Interface edits in a minibinder against a Lactobacillaceae heme-binding protein

The binder covers a surface of helices and loops on its target, a heme-binding protein from Lactobacillaceae, where exposed leucines and phenylalanines lie beside polar side chains and backbone groups. The 73-residue minibinder meets this surface with its first and third helices. All structures and outcomes here are computed predictions, not laboratory measurements.

Target sequence: MTKYVQNRQDITLVLASQMISYGIKQATANNVQVSISVINMSGKLKAFVQMDDAAPVSVQVAIDKATSAVLLQDDSGVFESFVNDGQPAMMTTPGVLPLRGGVPIRINNSIIGAVGVSGSTSEGDLALSRSIAIYANKLIEDNQ

Starting binder: GEEEKAELQRLIKLMDRMVKYMKQQYPDDEEGKELERQLKELKRNAGEPDALKVGRSLFLAIFRQLAENAAAQ

Predicted complex (target, then binder):
């Protein structure tokens, strides 16, 4: 049977907005100023915030980290073991930045989008992005 | 060594997910189809001495192709 259409799950604006609100609350509680991006399953920007004191560089970095997580189908930081082994060419690829702080949102074994965080330490960005992803999964599970 | 074999298997699993995503998003991409063939060959040759080096180069090629496709959309 030729398949002319298919169903794909993608993150909604409602979920992306709630992820951003939660992320701001957690960043504030941790006394950090960050940018937070949500990227859809096709690798395109769904929602974004820059907290008032987040460094300007954090804007594009948060977006590029989340984009990388979608394209890698994994945390954006998984790349570090390969970059640290002398694979610097990925640092020149436009629109991606495979550094810690991008985390995919998974339902079962499918990715519906990703969140990216930039503006604190590398470990802080990762911890916050993971916390946002966990929160997103809780919202999805509670709504089923 | 054992560490290199474990790293190669993690990298192959990662590339499997990336290629699955690439086929889903860009089903007519001829470069993507060639990268999939190279991944299948790497799996058959996973025991070779240079397998991890080949795997890292292939990983970079797959990720770069995905980034180029995403930018073109």
């Amino acid at each position: 049977m030729t398949k002319y259409v298919q169903n794909r799950q993608d993150i909604t604006l409602v979920l992306a907005s709630q992820m951003i609100s939660y992320g701001i609350k957690q960043a504030t509680a941790n006394n950090v100023q960050v940018s937070i991006s949500v990227i859809n399953m096709s690798g395109k920007l769904k929602a974004f915030v820059q907290m008032d004191d987040a460094a300007p560089v954090s804007v594009q970095v948060a977006i590029d980290k989340a984009t990388s997580a979608v394209l890698l189908q994994d945390d954006s930081g998984v790349f570090e073991s390969f970059v640290n082994d002398g694979q610097p060419a990925m640092m020149t690829t436009p629109g991606v930045l495979p550094l810690r702080g991008g985390v995919p949102i998974r339902i079962n074994n499918s990715i519906i989008g990703a969140v990216g965080v930039s503006g604190s330490t590398s470990e802080g960005d990762l911890a916050l992005s993971r916390s946002i992803a966990i929160y997103a999964n809780k919202l999805i599970e509670d709504n089923q | 060594g054992e560490e290199e074999k474990a790293e190669l298997q993690r990298l192959i699993k990662l590339m499997d997910r990336m290629v699955k995503y690439m086929k889903q998003q860009y089903p007519d991409d001829e470069e993507g189809k060639e990268l999939e063939r190279q991944l299948k060959e790497l799996k058959r040759n996973a025991g070779e001495p240079d397998a991890l080096k080949v795997g890292r180069s292939l990983f970079l090629a797959i990720f770069r192709q995905l980034a180029e496709n995403a930018a073109a959309q």

Each mutant is made from, and compared with, the best design so far, called the template. Edited positions always belong to the binder.

The first mutant changes A to L at position 67 in helix 3, where alanine rests on target V96. Assuming the binder acquires this edit, the complex is predicted to be far less stable. Leucine adds target L71, but binder E7, F63 and A70 lose contacts with target F82, P98 and L71, respectively. The extra bulk may shift how the binder sits.

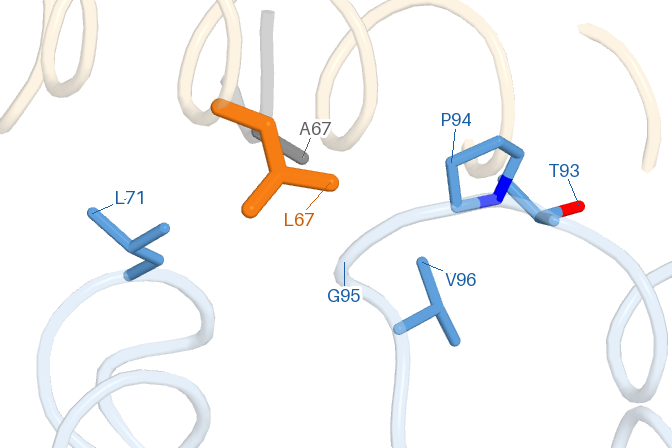
A to L at position 67 near target L71 and V96, with the old side chain gray, the new one orange and target residues blue. In every panel, a dashed line is a polar contact in that particular model; the discussion ignores those that don't recur across predictions.

Another helix 3 mutant combines R to Q at position 56, L to M at 60 and A to Q at 70. R56 grazes target F82, L60 touches target F79, Q87 and M90, and A70 meets target L71 and K44. Compared with the template, these edits produce tighter predicted binding, and all are carried forward. Q56 and Q70 hydrogen-bond to the target backbone at F82 and G43, while M60 trades target M90 for V83. The added bonds may help, though no edit is isolated.

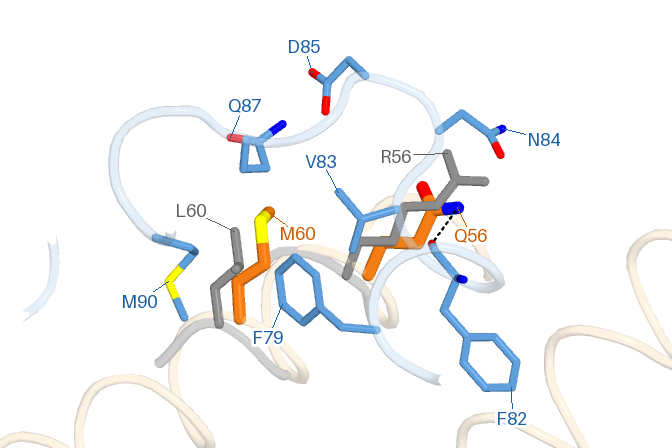
L to M at position 60 and R to Q at 56, near target F79, F82, V83 and Q87.

Next come E to Q at position 7 and R to N at 17, both in helix 1, with Q to I at 56. E7 and Q56 contact target F82, and R17 forms a salt bridge with target D74. In this mutant, modelled recognition of the target is far poorer. Q7 hydrogen-bonds to target D85 and Q87, and I56 touches target Q87 and M90, which may not compensate for the lost salt bridge and bond to F82.

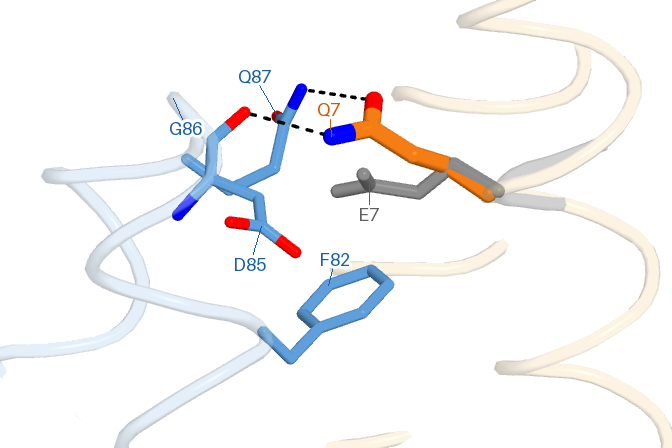
E to Q at position 7 near target F82, D85 and Q87, with the old binder laid onto the new pose.

A further mutant carries L to M at position 11, Y to L at 21 and F to L at 63. In helix 1, L11 touches target F82 and Y21 bonds to the backbone of target M41; in helix 3, F63 nestles among target L71, L72, F79 and V96. The model says these edits greatly weaken the interface. No reliable bound arrangement emerges, possibly because two aromatic rings are removed together.

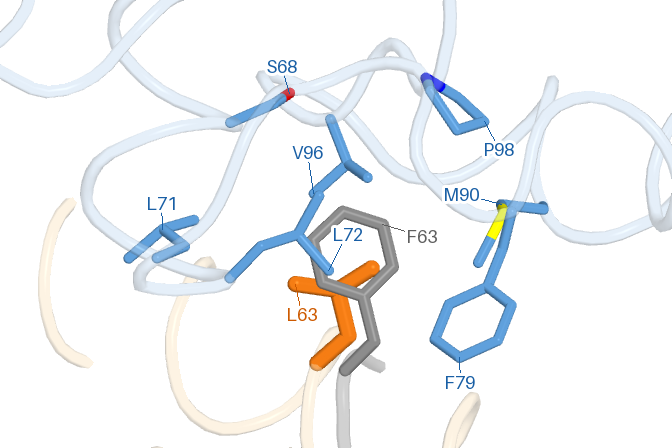
F to L at position 63 among target L71, L72, F79 and V96.

F to L at position 63 is then paired with M to Q at 18 in helix 1; both original residues touch target L72. Carrying these edits, the binder is expected to attach far less firmly. Its placement is uncertain. A smaller side chain and a more polar one could each cover the hydrophobic surface less well.

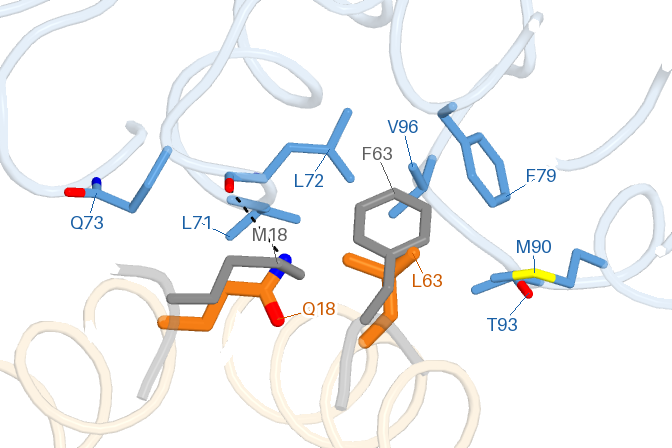
F to L at position 63 and M to Q at 18, near target L71, L72 and Q73.

F to L at position 63 also appears with R to F at 17 and Q to I at 25. These replace the ring beside target L72, the partner of target D74, and a helix 1 glutamine that skims target R8, M41 and S42. In predicted binding, this mutant is far inferior to the template, and its contacts are unresolved. Every mutant with L63 fares badly, which suggests that the ring matters, although other edits always accompany it.

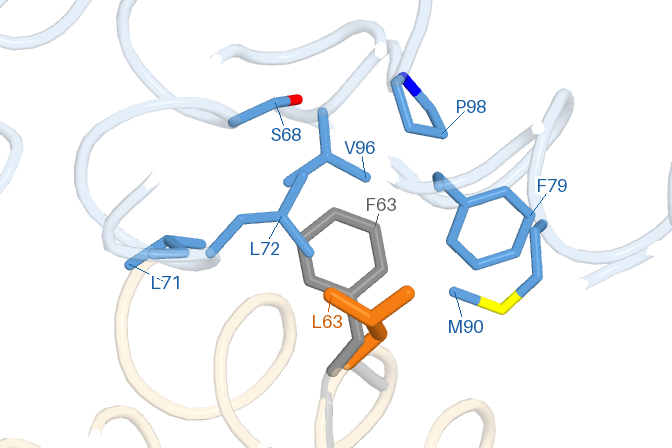
F to L at position 63 near target L71, L72 and F79, with the mutant laid onto the template's pose.

A single edit, L to S at position 11, replaces a side chain lying against target F82. With this edit, the complex is expected to be much less stable. The model cannot place the binder with confidence. Small, polar serine probably cannot supply the nonpolar surface that leucine offers the ring.

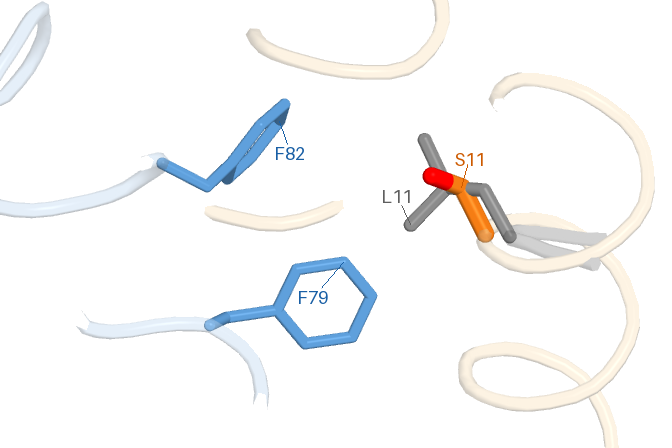
L to S at position 11 near target F79 and F82.

L to V at position 66 alters a helix 3 residue that leans on target L71. Relative to the template, it produces much looser computed binding. No dependable contacts emerge, but valine is shorter and less suited to helices, and either property could contribute.

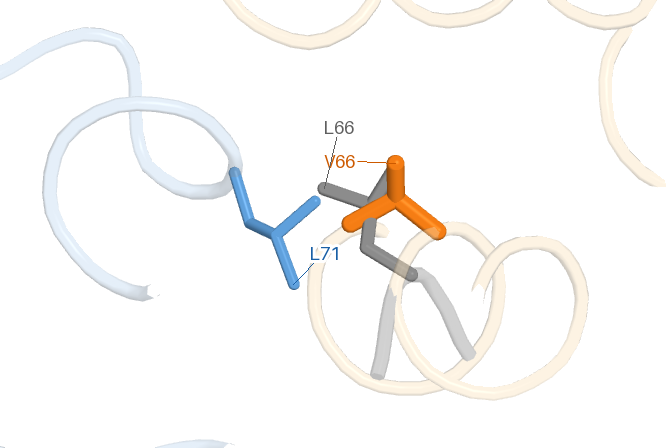
L to V at position 66 beside target L71.

M to W at position 18 replaces the methionine touching target L72. Predicted recognition of the target is much poorer in this mutant. The binder finds no clear placement, perhaps because a broad, rigid indole cannot fit where flexible methionine does.

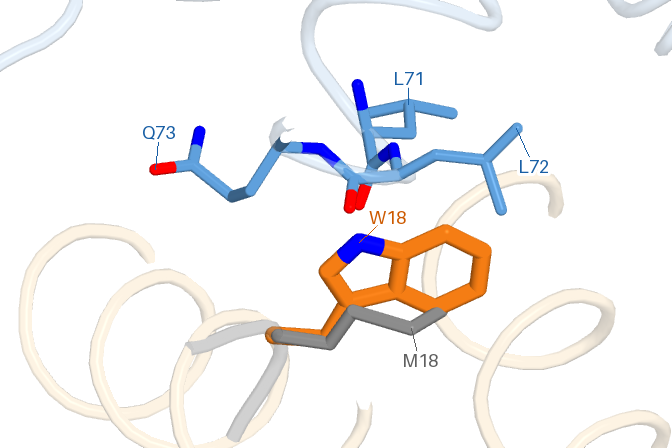
M to W at position 18 near target L71, L72 and Q73, with the mutant superposed on the template's pose.

In helix 1, L to I at position 14 accompanies R to Y at 17. L14 touches target F82, while R17 lies against target Q73 and pairs with D74. According to the model, the edits weaken the interface severely, leaving its geometry uncertain. Tyrosine cannot keep the salt bridge and isoleucine branches closer to the backbone, so either could be responsible.

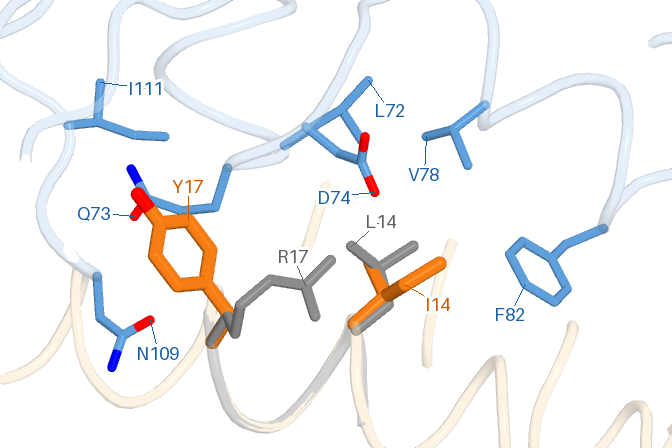
R to Y at position 17 and L to I at 14 near target Q73, D74 and F82, with the mutant laid onto the template's pose.

Another mutant combines M to F at position 18, M to S at 60 and Q to S at 70. M18 touches target L72, M60 covers target F79, V83 and Q87, and Q70 bonds to target G43 and K44. With these edits, the binder is predicted to attach much less firmly. Its position is unresolved; the serines may be too short to reach their partners, and phenylalanine may fit poorly.

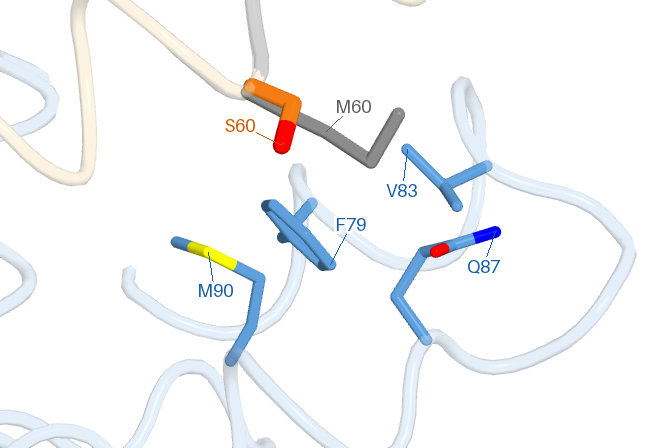
M to S at position 60 near target F79, V83 and Q87, with the mutant superposed on the template's pose.

E to K at position 7 reverses the charge of a residue resting on target F82. In terms of predicted binding, the edit makes the binder superior to the template, and it is kept. Lysine also rests on F82, so the contacts do not explain the gain. A positive charge may be better suited to the neighbourhood of target D85.

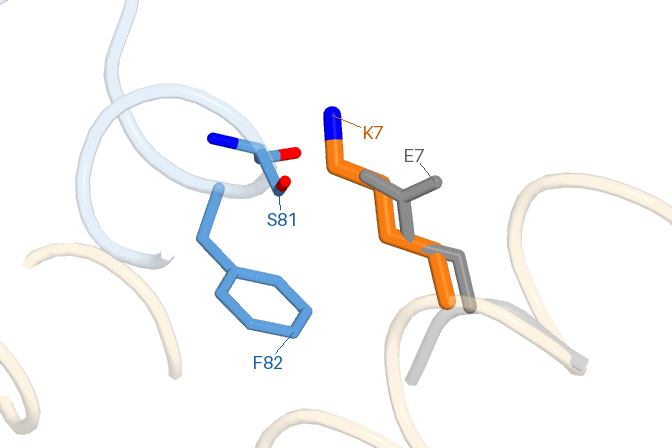
E to K at position 7 beside target S81 and F82.

The new template receives K to Y at position 7, L to K at 11 and L to Q at 66. K7 and L11 touch target F82, and L66 touches target L71. Assuming the binder acquires all three, the modelled complex is far less stable, with no trustworthy arrangement. Making both leucines polar is a plausible cause, since each is also sensitive to replacement alone.

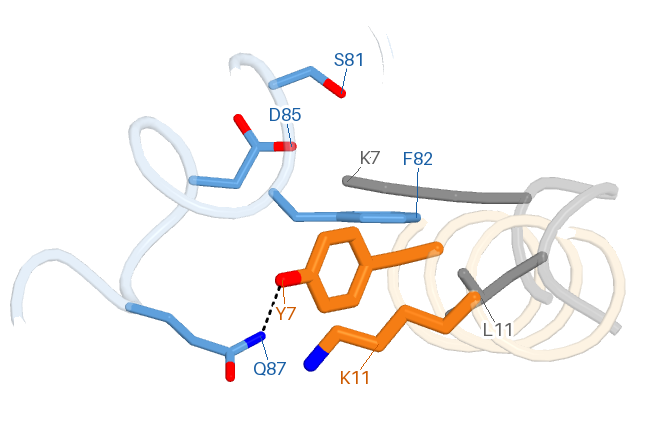
K to Y at position 7 and L to K at 11, near target S81, F82 and D85.

L to F at position 66 enlarges the side chain facing target L71. Against the template, it gives far looser predicted binding. Phenylalanine still touches L71, but binder Y21 trades packing against target L71 for M41, and binder Q24 and Q25 lose hydrogen bonds to target R8 and S42. Together with the valine result, this suggests that the site needs leucine's shape as well as its hydrophobicity.

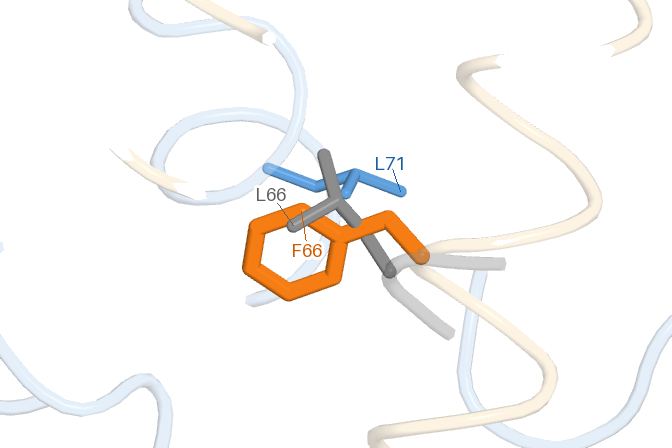
L to F at position 66 beside target L71.

In helix 1, D to S at position 16 joins Q to M at 25. D16 has no lasting contact with the target, whereas Q25 hydrogen-bonds to target S42. In this mutant, computed recognition is better, and it becomes the template. M25 lies against target M41 and S42, while S16 still has no steady partner. Binder L14 gains target D74, and binder Y21 loses target L71. Methionine packing may explain the gain, but removing the negative charge could also contribute.

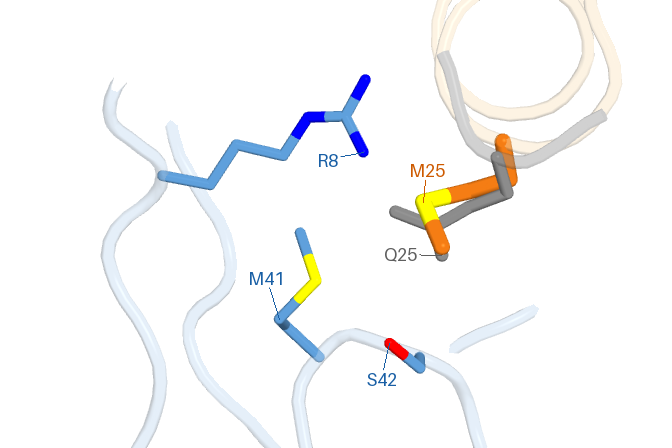
Q to M at position 25 near target R8, M41 and S42.

R to M at position 10 in helix 1 is combined with Q to Y at 56. R10 leans on target F82, and Q56 bonds to that residue's backbone. The model says the pair greatly weakens the interface, so the template stands. M10 makes no steady contact, Y56 touches target F82 and Q87 and bonds to D85, and binder K7 leaves target S81 and F82 for a salt bridge with D85. The new contacts apparently do not make up for those lost around F82.

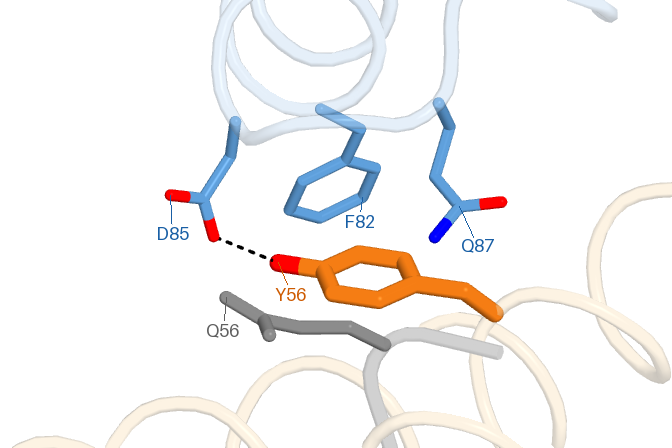
Q to Y at position 56 near target F82, D85 and Q87.

The best design carries E to K at position 7, D to S at 16, Q to M at 25, R to Q at 56, L to M at 60 and A to Q at 70. It is predicted to bind far better than the starting design, with a confidently modelled interface.

Final binder: GEEEKAKLQRLIKLMSRMVKYMKQMYPDDEEGKELERQLKELKRNAGEPDALKVGQSLFMAIFRQLAENQAAQ

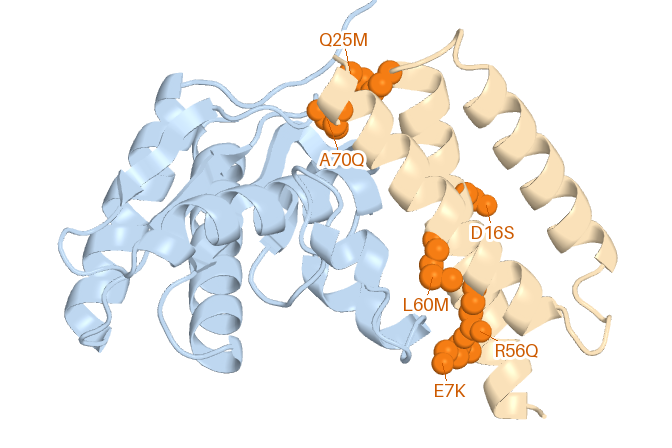
The whole final complex, with the target pale blue, the binder pale orange and side chains that differ from the start as orange spheres.

The predictions favor a closely fitted hydrophobic centre. Binder L11, L14, F59 and M60 cover the target patch around F79 and F82, while binder M18, F63, L66 and A67 cover the patch around L71, L72 and V96. Single edits support leucine at 11 and 66, methionine at 18, a small residue at 67 and lysine over glutamate at 7. Support for aromatic rings at 21 and 63 comes only from combined edits.

At the rim, also on the evidence of combined edits, the predictions favor arginine at 17 facing target D74, methionine at 25 against target M41, and glutamines at 56 and 70 beside the target backbone at F82 and G43. They disfavor extra bulk at 18, 66 or 67, shorter or polar replacements for L11 and L66, and combinations that give up the salt bridge to target D74 or the backbone hydrogen bond to target F82.